How can a small protein hold a surface where oily side chains, which are best shielded from water, lie among charged ones that need water or a polar partner? That is the problem posed by this site on a NIPSNAP domain-containing protein, approached here with a 77-residue minibinder.

Target sequence: MSQYQLRVYTLRSPEALVAYENIWSQHIPGMAKHRITTHGVWTVPAAPGSEEPQLYALVSYRDADDVQERLEAYLSSPEFRADMEGFDISQIVGVAESVLTPTADSPLR

Starting binder sequence: GYKILEQVELKPGFTVARLEDEDKNSWLVVAFGGPLTDEDAEELLSTGDVVFVQKSKDKEKIEEAFEIVKNNFFKLV

Structure prediction before any mutation:
Amino acid sequence: MSQYQLRVYTLRSPEALVAYENIWSQHIPGMAKHRITTHGVWTVPAAPGSEEPQLYALVSYRDADDVQERLEAYLSSPEFRADMEGFDISQIVGVAESVLTPTADSPLR
Amino acid sequence: GYKILEQVELKPGFTVARLEDEDKNSWLVVAFGGPLTDEDAEELLSTGDVVFVQKSKDKEKIEEAFEIVKNNFFKLV
């Protein structure tokens, strides 16, 4: 079984969301080099009365791997640095994560 | 030159720093190790041996970026 992590990013604006979507398209292959698998990337428009849309990313790590070690390896990598080049990190106004354990019958296990 | 305006250890072996250069550009740098000196910042930025870097004439953008990295860097993938 794999260790799953749902990551939720809140962006300052729809324009920031588009920029971060492009970042995540690059993250997918870069994270794979570090044994972090991306299962989906989704966007959620801002709620009525808000301008802060969100991006959801579902990733997984091998059961035998240490999640923080894998994440640190990617964050310290030339892939991550290249992915983030030119991105204004102040456009990310919130980050949340949940560790998810698959149920016995989950299609993703 | 560069002047370090503030820096924080994110965890052992990683530091985030906010800098100013002689042209009044603001910089956000995530570096290996720490704490950094102004000489360290000069060397790191000339070699590019950093985890992440952002440069802007807009000081407020860099101040905001510093807070986001300080609080969230290891979630920011």
């Amino acid at each position: 079984m794999s260790q799953y992590q749902l990551r939720v990013y809140t962006l300052r604006s729809p324009e920031a969301l588009v920029a971060y979507e492009n970042i995540w398209s690059q993250h997918i292959p870069g994270m794979a080099k570090h044994r972090i698998t991306t299962h989906g990337v989704w966007t959620v428009p801002a709620a009525p009365g808000s301008e802060e849309p969100q991006l959801y990313a579902l990733v997984s790590y091998r059961d035998a791997d240490d999640v923080q070690e894998r994440l640190e390896a990617y964050l310290s990598s030339p892939e991550f640095r290249a992915d983030m080049e030119g991105f204004d990190i102040s456009q990310i106004v919130g980050v949340a994560e949940s560790v998810l354990t698959p149920t016995a019958d989950s299609p993703l296990r | 030159g560069y002047k370090i305006l503030e820096q924080v250890e994110l965890k052992p072996g990683f530091t985030v720093a906010r800098l100013e250069d002689e042209d009044k550009n603001s910089w956000l740098v995530v570096a290996f190790g720490g704490p950094l000196t102004d000489e360290d910042a000069e060397e790191l930025l000339s070699t590019g041996d950093v985890v992440f870097v952002q440069k802007s004439k807009d000081k407020e953008k860099i101040e905001e970026a510093f807070e986001i990295v300080k609080n969230n860097f290891f979630k920011l993938v």

All structures and outcomes here are computed predictions rather than measurements, and real binding may differ. Each design modifies, and is compared with, the best design so far, initially the starting binder. Residues belong to the binder unless marked as the target's.

## Design 1

What follows from changing valine 53 to glutamine and lysine 75 to alanine?

Result: Predicted affinity is about the same, and neither substitution is kept. Strand position 53 only grazes target Arg81 either way. In the tail, Ala75 retains a backbone hydrogen bond to target Tyr9 but loses contact with target Arg7 and Val95.

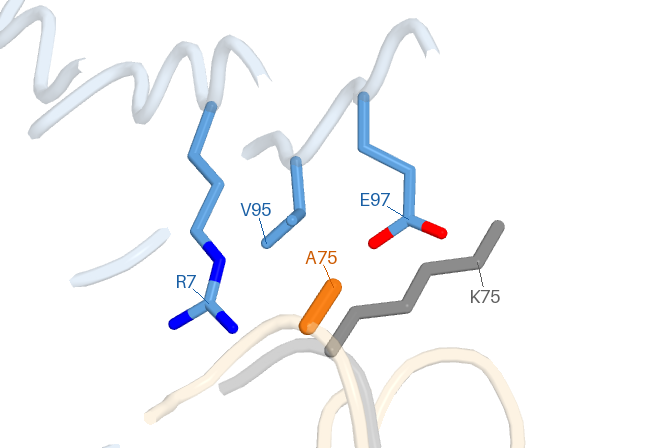
Lysine 75 to alanine near target Arg7, Val95 and Glu97, with the old side chain gray, the new orange and the target's residues blue. Throughout, dashed lines are the polar contacts of just the one model drawn; a bond that most other predictions lack is treated as absent in the text.

## Design 2

How do phenylalanine 32 to lysine and valine 51 to alanine fare?

Result: This design is far superior by the score, and both substitutions carry forward. Lys32 rests against target Ser76 as phenylalanine did, and position 51, also on a strand, remains marginal. Elsewhere, Phe74 gains a backbone hydrogen bond to target Arg7, so the benefit may be indirect.

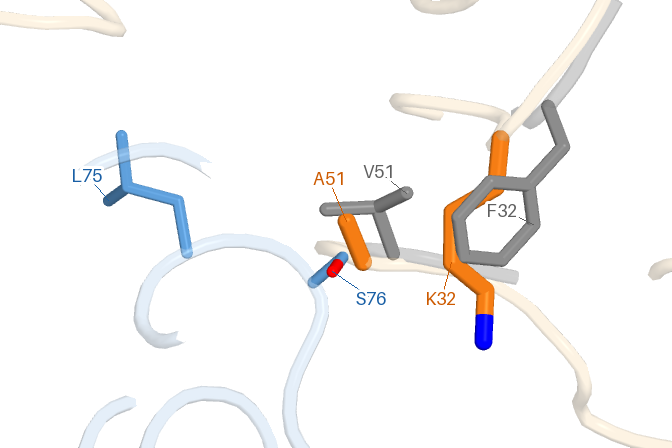
Valine 51 to alanine and phenylalanine 32 to lysine, near target Leu75 and Ser76.

## Design 3

What about glycine 48 to aspartate with phenylalanine 52 to tyrosine?

Result: Predicted affinity is lower, so both are dropped. Loop residue 48 trades a backbone hydrogen bond to target Arg81 for a salt bridge. Tyr52 still lies against target Met84 and Ile89 and adds hydrogen bonds to the target backbone. These bonds may not repay the cost of stripping water from polar groups.

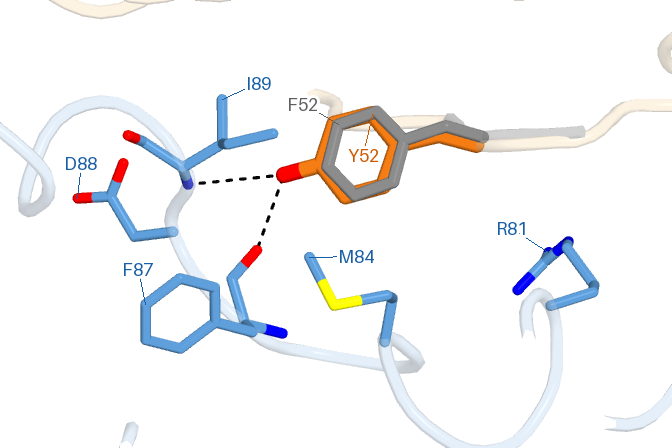
Phenylalanine 52 to tyrosine, near target Met84, Phe87 and Ile89.

## Design 4

What comes of aspartate 40 to leucine and alanine 65 to glycine?

Result: Predicted affinity is higher, making this the best design so far. The contacts do not explain why: before and after, helical position 40 has no stable target partner, and helical position 65 only brushes target Ile89 and Ser90.

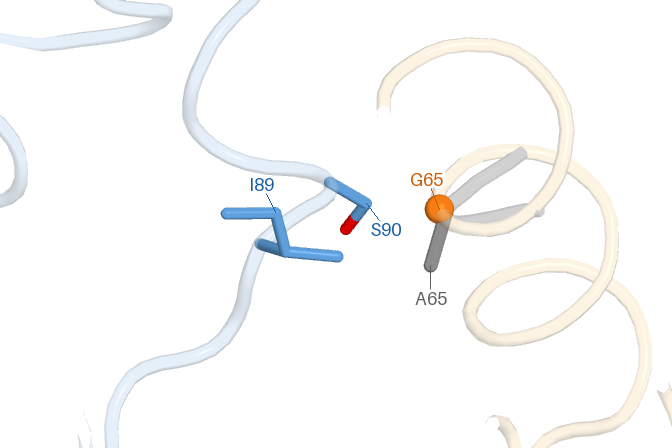
Alanine 65 to glycine, near target Ile89 and Ser90.

## Design 5

How do leucine 10 to isoleucine and alanine 51 to valine compare?

Result: The design is about level by the score and is set aside. Strand position 10 makes no lasting target contact. The restored Val51 meets target Ser76 while Phe14 and Lys32 leave it, possibly an even exchange.

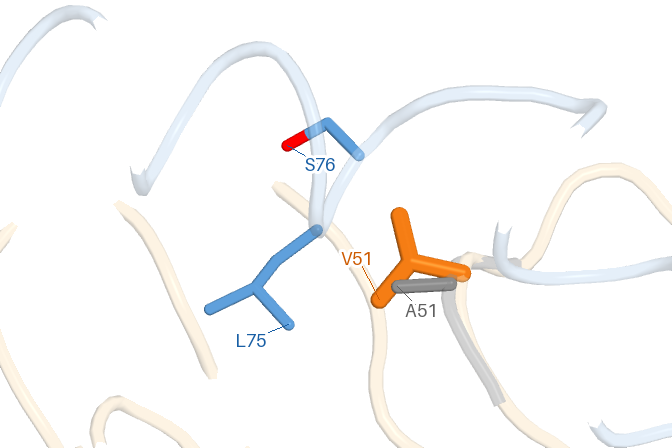
Alanine 51 to valine, near target Leu75 and Ser76.

## Design 6

What happens with asparagine 72 to tyrosine and valine 77 to leucine?

Result: The pair is inferior by the score and is discarded. Tyr72 touches target Gly94 as well as Val95. At the tail's tip, Leu77 gains target Trp24 and Leu71 but loses target Leu75 and Phe80, suggesting a reseated tail.

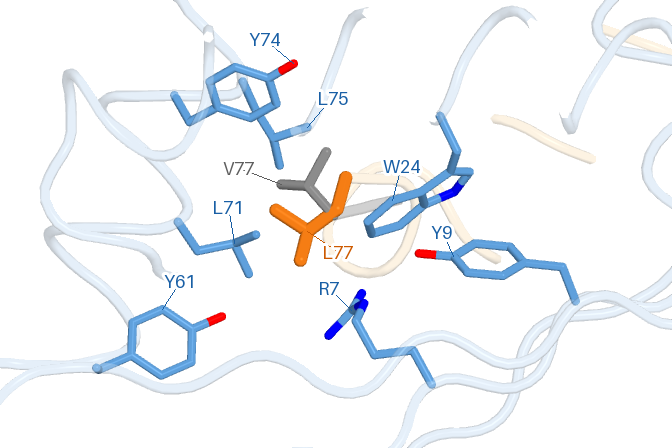
Valine 77 to leucine, near target Arg7, Trp24, Leu71 and Tyr74.

## Design 7

Where do glutamine 54 to leucine and asparagine 72 to methionine lead?

Result: Predicted affinity is far lower, and neither stays. Leucine cannot make the glutamine's hydrogen bonds to target Asp88 and the backbone of target Ile89, and Lys61 loses its salt bridge to that aspartate. This may explain the drop, though Met72, reaching target Gly94, could share responsibility.

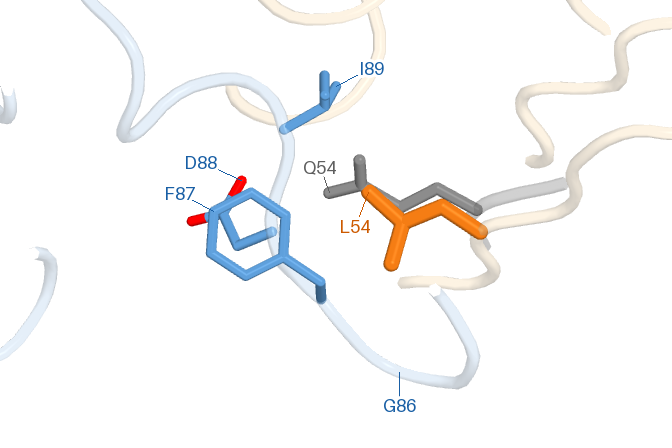
Glutamine 54 to leucine, near target Asp88 and Ile89.

## Design 8

What is the effect of glycine 48 to tryptophan with valine 53 to glutamate?

Result: By the score the design is inferior, and it is dropped. Glu53 forms a salt bridge with target Arg81, but Trp48 loses the backbone hydrogen bond to it. As in design 3, this loop may prefer glycine's flexibility.

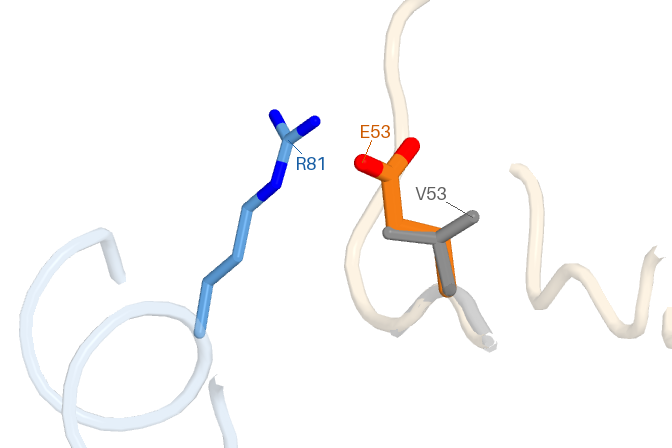
Valine 53 to glutamate, beside target Arg81.

## Design 9

How do lysine 32 to phenylalanine and isoleucine 68 to phenylalanine perform?

Result: Predicted affinity is essentially unchanged, and neither is kept. Position 32 still meets target Ser76, while helical Phe68 spreads across target Ile89, Ile92, Gly94 and Val95. Lys32 alone therefore may not account for design 2, unless Phe68 offsets its removal.

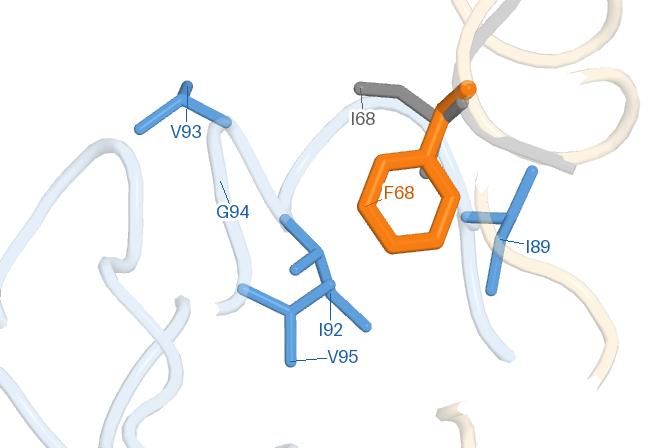
Isoleucine 68 to phenylalanine, near target Ile89, Ile92 and Val95.

## Design 10

What if glycine 65 to alanine accompanies isoleucine 68 to phenylalanine?

Result: It roughly ties by the score, and the best design so far stands. Ala65 remains peripheral, and Phe68 exchanges target Val93 for target Ile89 and Val95. This hydrophobic patch seems to accept either side chain at 68.

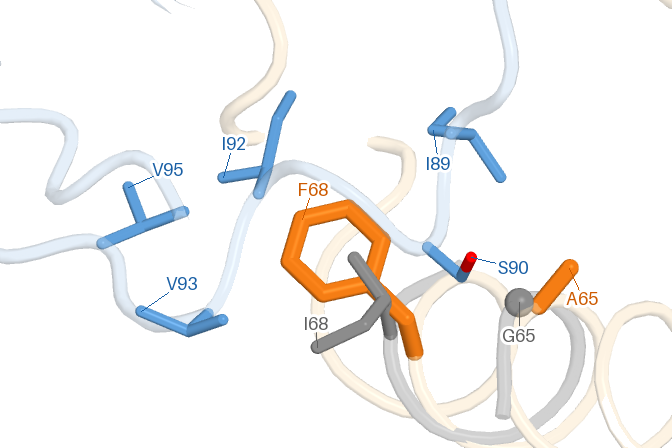
Isoleucine 68 to phenylalanine and glycine 65 to alanine, near target Ile89, Ser90 and Ile92.

## Design 11

What do asparagine 72 to methionine and phenylalanine 73 to isoleucine bring?

Result: The design is far inferior by the score and is rejected. Met72 again reaches target Gly94, while Ile73 holds target Leu75 but loses the aromatic contact with target Phe80. The Lys75 and Val77 backbones release target Arg7, suggesting a loosened tail.

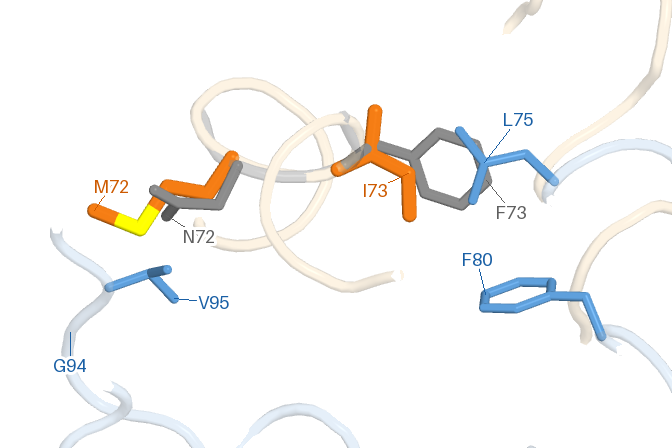
Asparagine 72 to methionine and phenylalanine 73 to isoleucine, near target Leu75, Phe80 and Val95.

## Design 12

How does the binder respond to alanine 51 to leucine and phenylalanine 73 to aspartate?

Result: Predicted affinity is far lower, and both are dropped. No reliable bound arrangement emerges. A charge facing target Leu75 and Phe80, the phenylalanine's former partners, is plausibly costly, and Leu51 may add crowding.

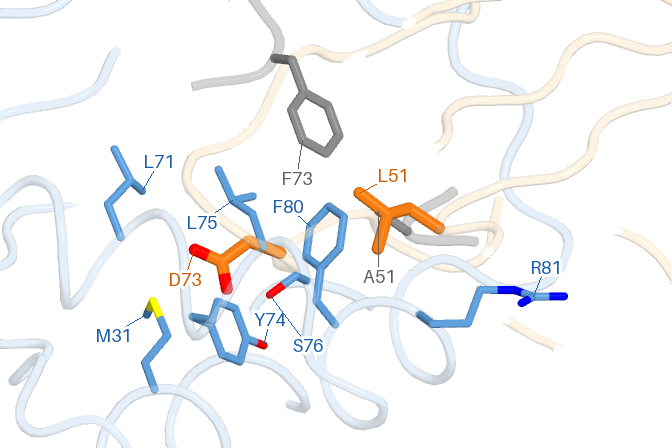
Alanine 51 to leucine and phenylalanine 73 to aspartate, overlaid on the earlier pose near target Leu75 and Phe80.

## Design 13

What about phenylalanine 73 to glutamate with leucine 76 to alanine?

Result: Far inferior by the score, this design is discarded. Its placement on the target is uncertain. Both original side chains lie against target Phe80, so charging one and shortening the other probably removes hydrophobic anchoring.

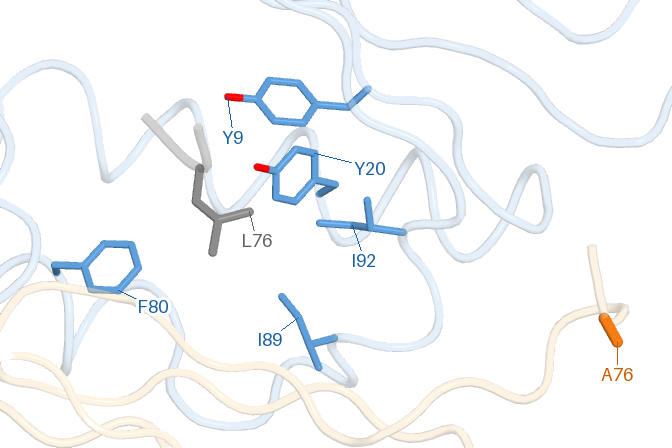
Leucine 76 to alanine, overlaid on the earlier pose near target Phe80 and Ile89.

## Design 14

What follows from lysine 61 to arginine and glycine 65 to alanine?

Result: Predicted affinity holds about steady, and neither carries forward. Helical Arg61 preserves the salt bridge to target Asp88, so either positive residue seems to serve. Ala65 again only brushes the target, hinting that glycine is not essential to design 4's gain.

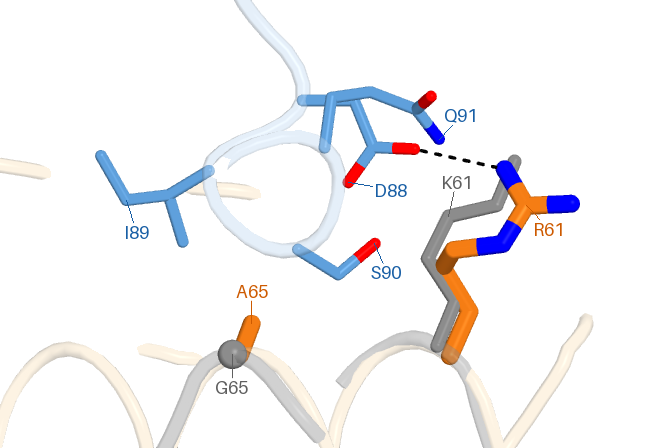
Lysine 61 to arginine and glycine 65 to alanine, near target Asp88, Ile89 and Ser90.

## Design 15

How do lysine 11 to alanine and valine 77 to isoleucine fare?

Result: The design is comparable by the score and is not kept. Strand residue 11 gives up its salt bridge to target Glu72. Ile77 moves to target Ile89 and Ile92 while Leu76 takes over target Met31, an exchange that may preserve hydrophobic burial.

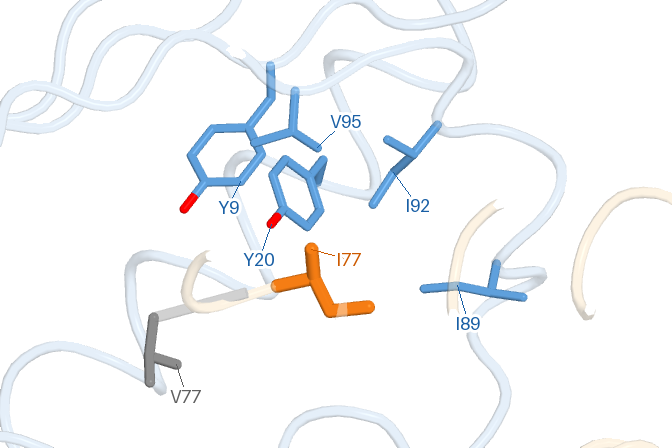
Valine 77 to isoleucine near target Tyr20, Ile89 and Ile92, with the old binder overlaid on the new pose.

## Design 16

What comes of phenylalanine 14 to asparagine and asparagine 72 to leucine?

Result: Predicted affinity is far lower, so neither stays. The binder cannot be placed reliably, leaving the cause unclear. Beforehand, strand residue Phe14 covers target Glu72 and Ser76, and Asn72 meets target Val95; disturbing either could matter.

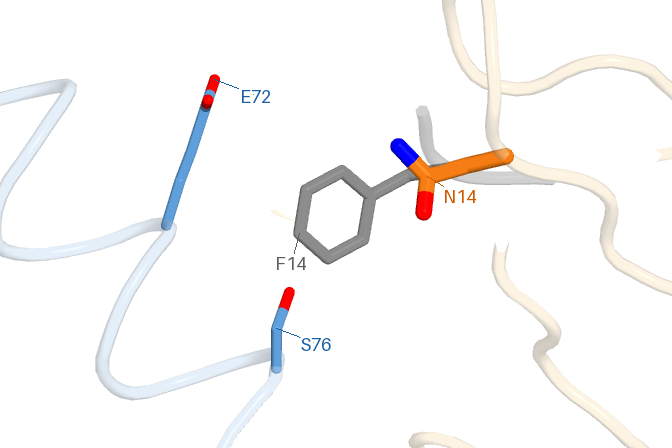
Phenylalanine 14 to asparagine, near target Glu72 and Ser76.

## Design 17

Where do proline 12 to arginine and valine 69 to leucine lead?

Result: The design is superior by the score, and both are kept. Unlike proline, loop residue Arg12 engages target Glu72, forming a salt bridge, while Lys32 replaces Lys11 as another partner for that charge. Helical Leu69 keeps the valine's contact with target Ile89. Charge pairing is a plausible cause, though neither substitution is tested alone.

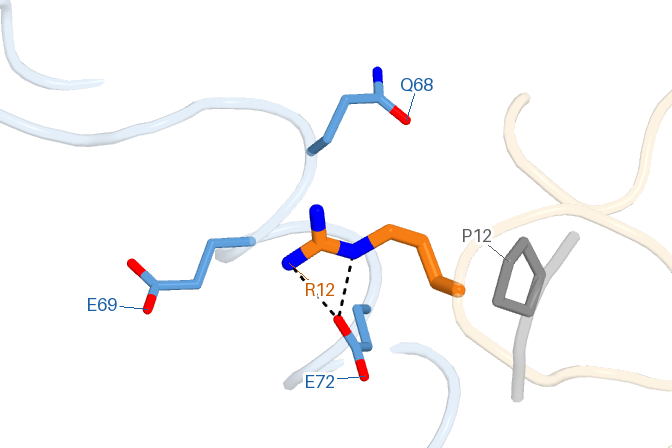
Proline 12 to arginine, near target Gln68, Glu69 and Glu72.

## Design 18

What happens with phenylalanine 52 to methionine and leucine 76 to asparagine?

Result: Predicted affinity is lower, and both are dropped. Met52 retains target Met84 and Ile89, but Asn76 leaves target Phe80 and Ile89 and loses a backbone hydrogen bond to target Tyr20. A polar amide probably suits this oily surface poorly.

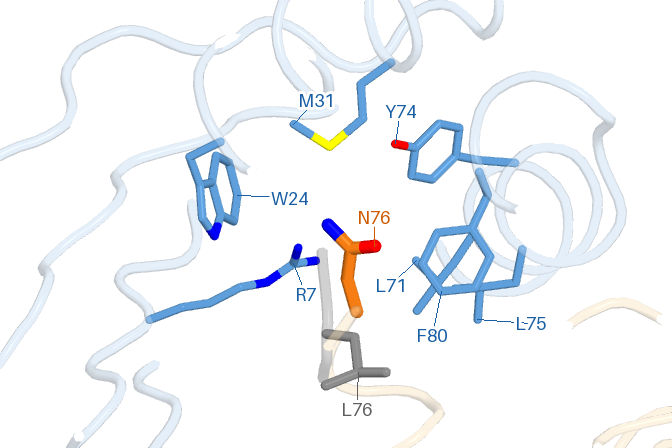
Leucine 76 to asparagine, near target Tyr74, Leu75 and Phe80.

## Design 19

How do arginine 12 to serine and lysine 61 to arginine compare?

Result: They are about even by the score and are not adopted. Ser12 hydrogen-bonds to target Glu72 in place of the salt bridge, and Arg61 still pairs with target Asp88. A neutral polar partner at 12 may suffice.

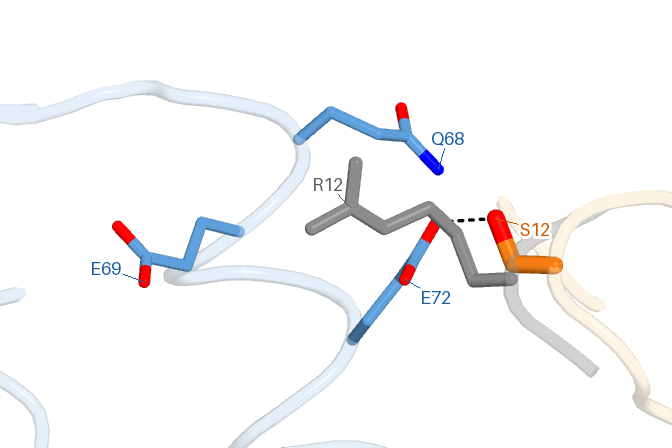
Arginine 12 to serine, near target Gln68, Glu69 and Glu72.

## What this target wants

Design 17 is the best overall, with far higher predicted affinity than the start. It carries the substituted residues Arg12, Lys32, Leu40, Ala51, Gly65 and Leu69.

Final sequence: GYKILEQVELKRGFTVARLEDEDKNSWLVVAKGGPLTDELAEELLSTGDVAFVQKSKDKEKIEEGFEILKNNFFKLV

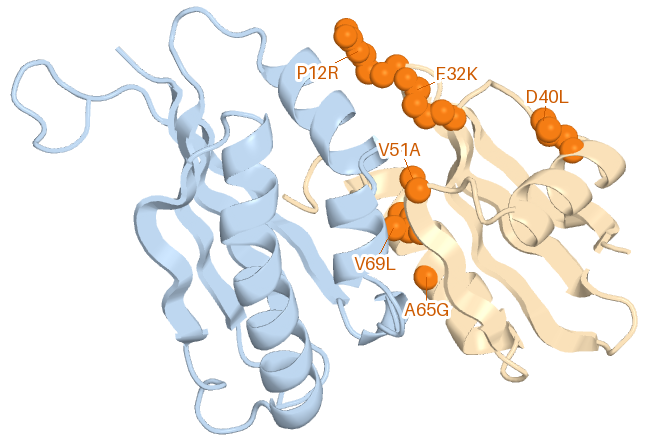
The final complex, with the target pale blue, the binder pale orange and side chains that differ from the start as orange spheres.

The predictions favor a hydrophobic tail, with Phe73, Leu76 and valine or isoleucine at 77 covering the surface around target Leu75, Phe80 and Ile89, and its backbone hydrogen-bonding to target Arg7, Tyr9 and Tyr20. Phe14, Phe52 and nonpolar residues at 68 and 69 extend that cover. Around it, they favor polar partners: arginine or serine at 12 for target Glu72, and Gln54 with a positive residue at 61 for target Asp88.

Because substitutions come in pairs, individual preferences remain inferences. Still, the predictions argue against a charge at 73, a small or polar residue at 76, replacing Gly48, or putting bulkier hydrophobic residues in place of Asn72. An added salt bridge does not ensure higher predicted affinity, particularly when an existing hydrogen bond is lost.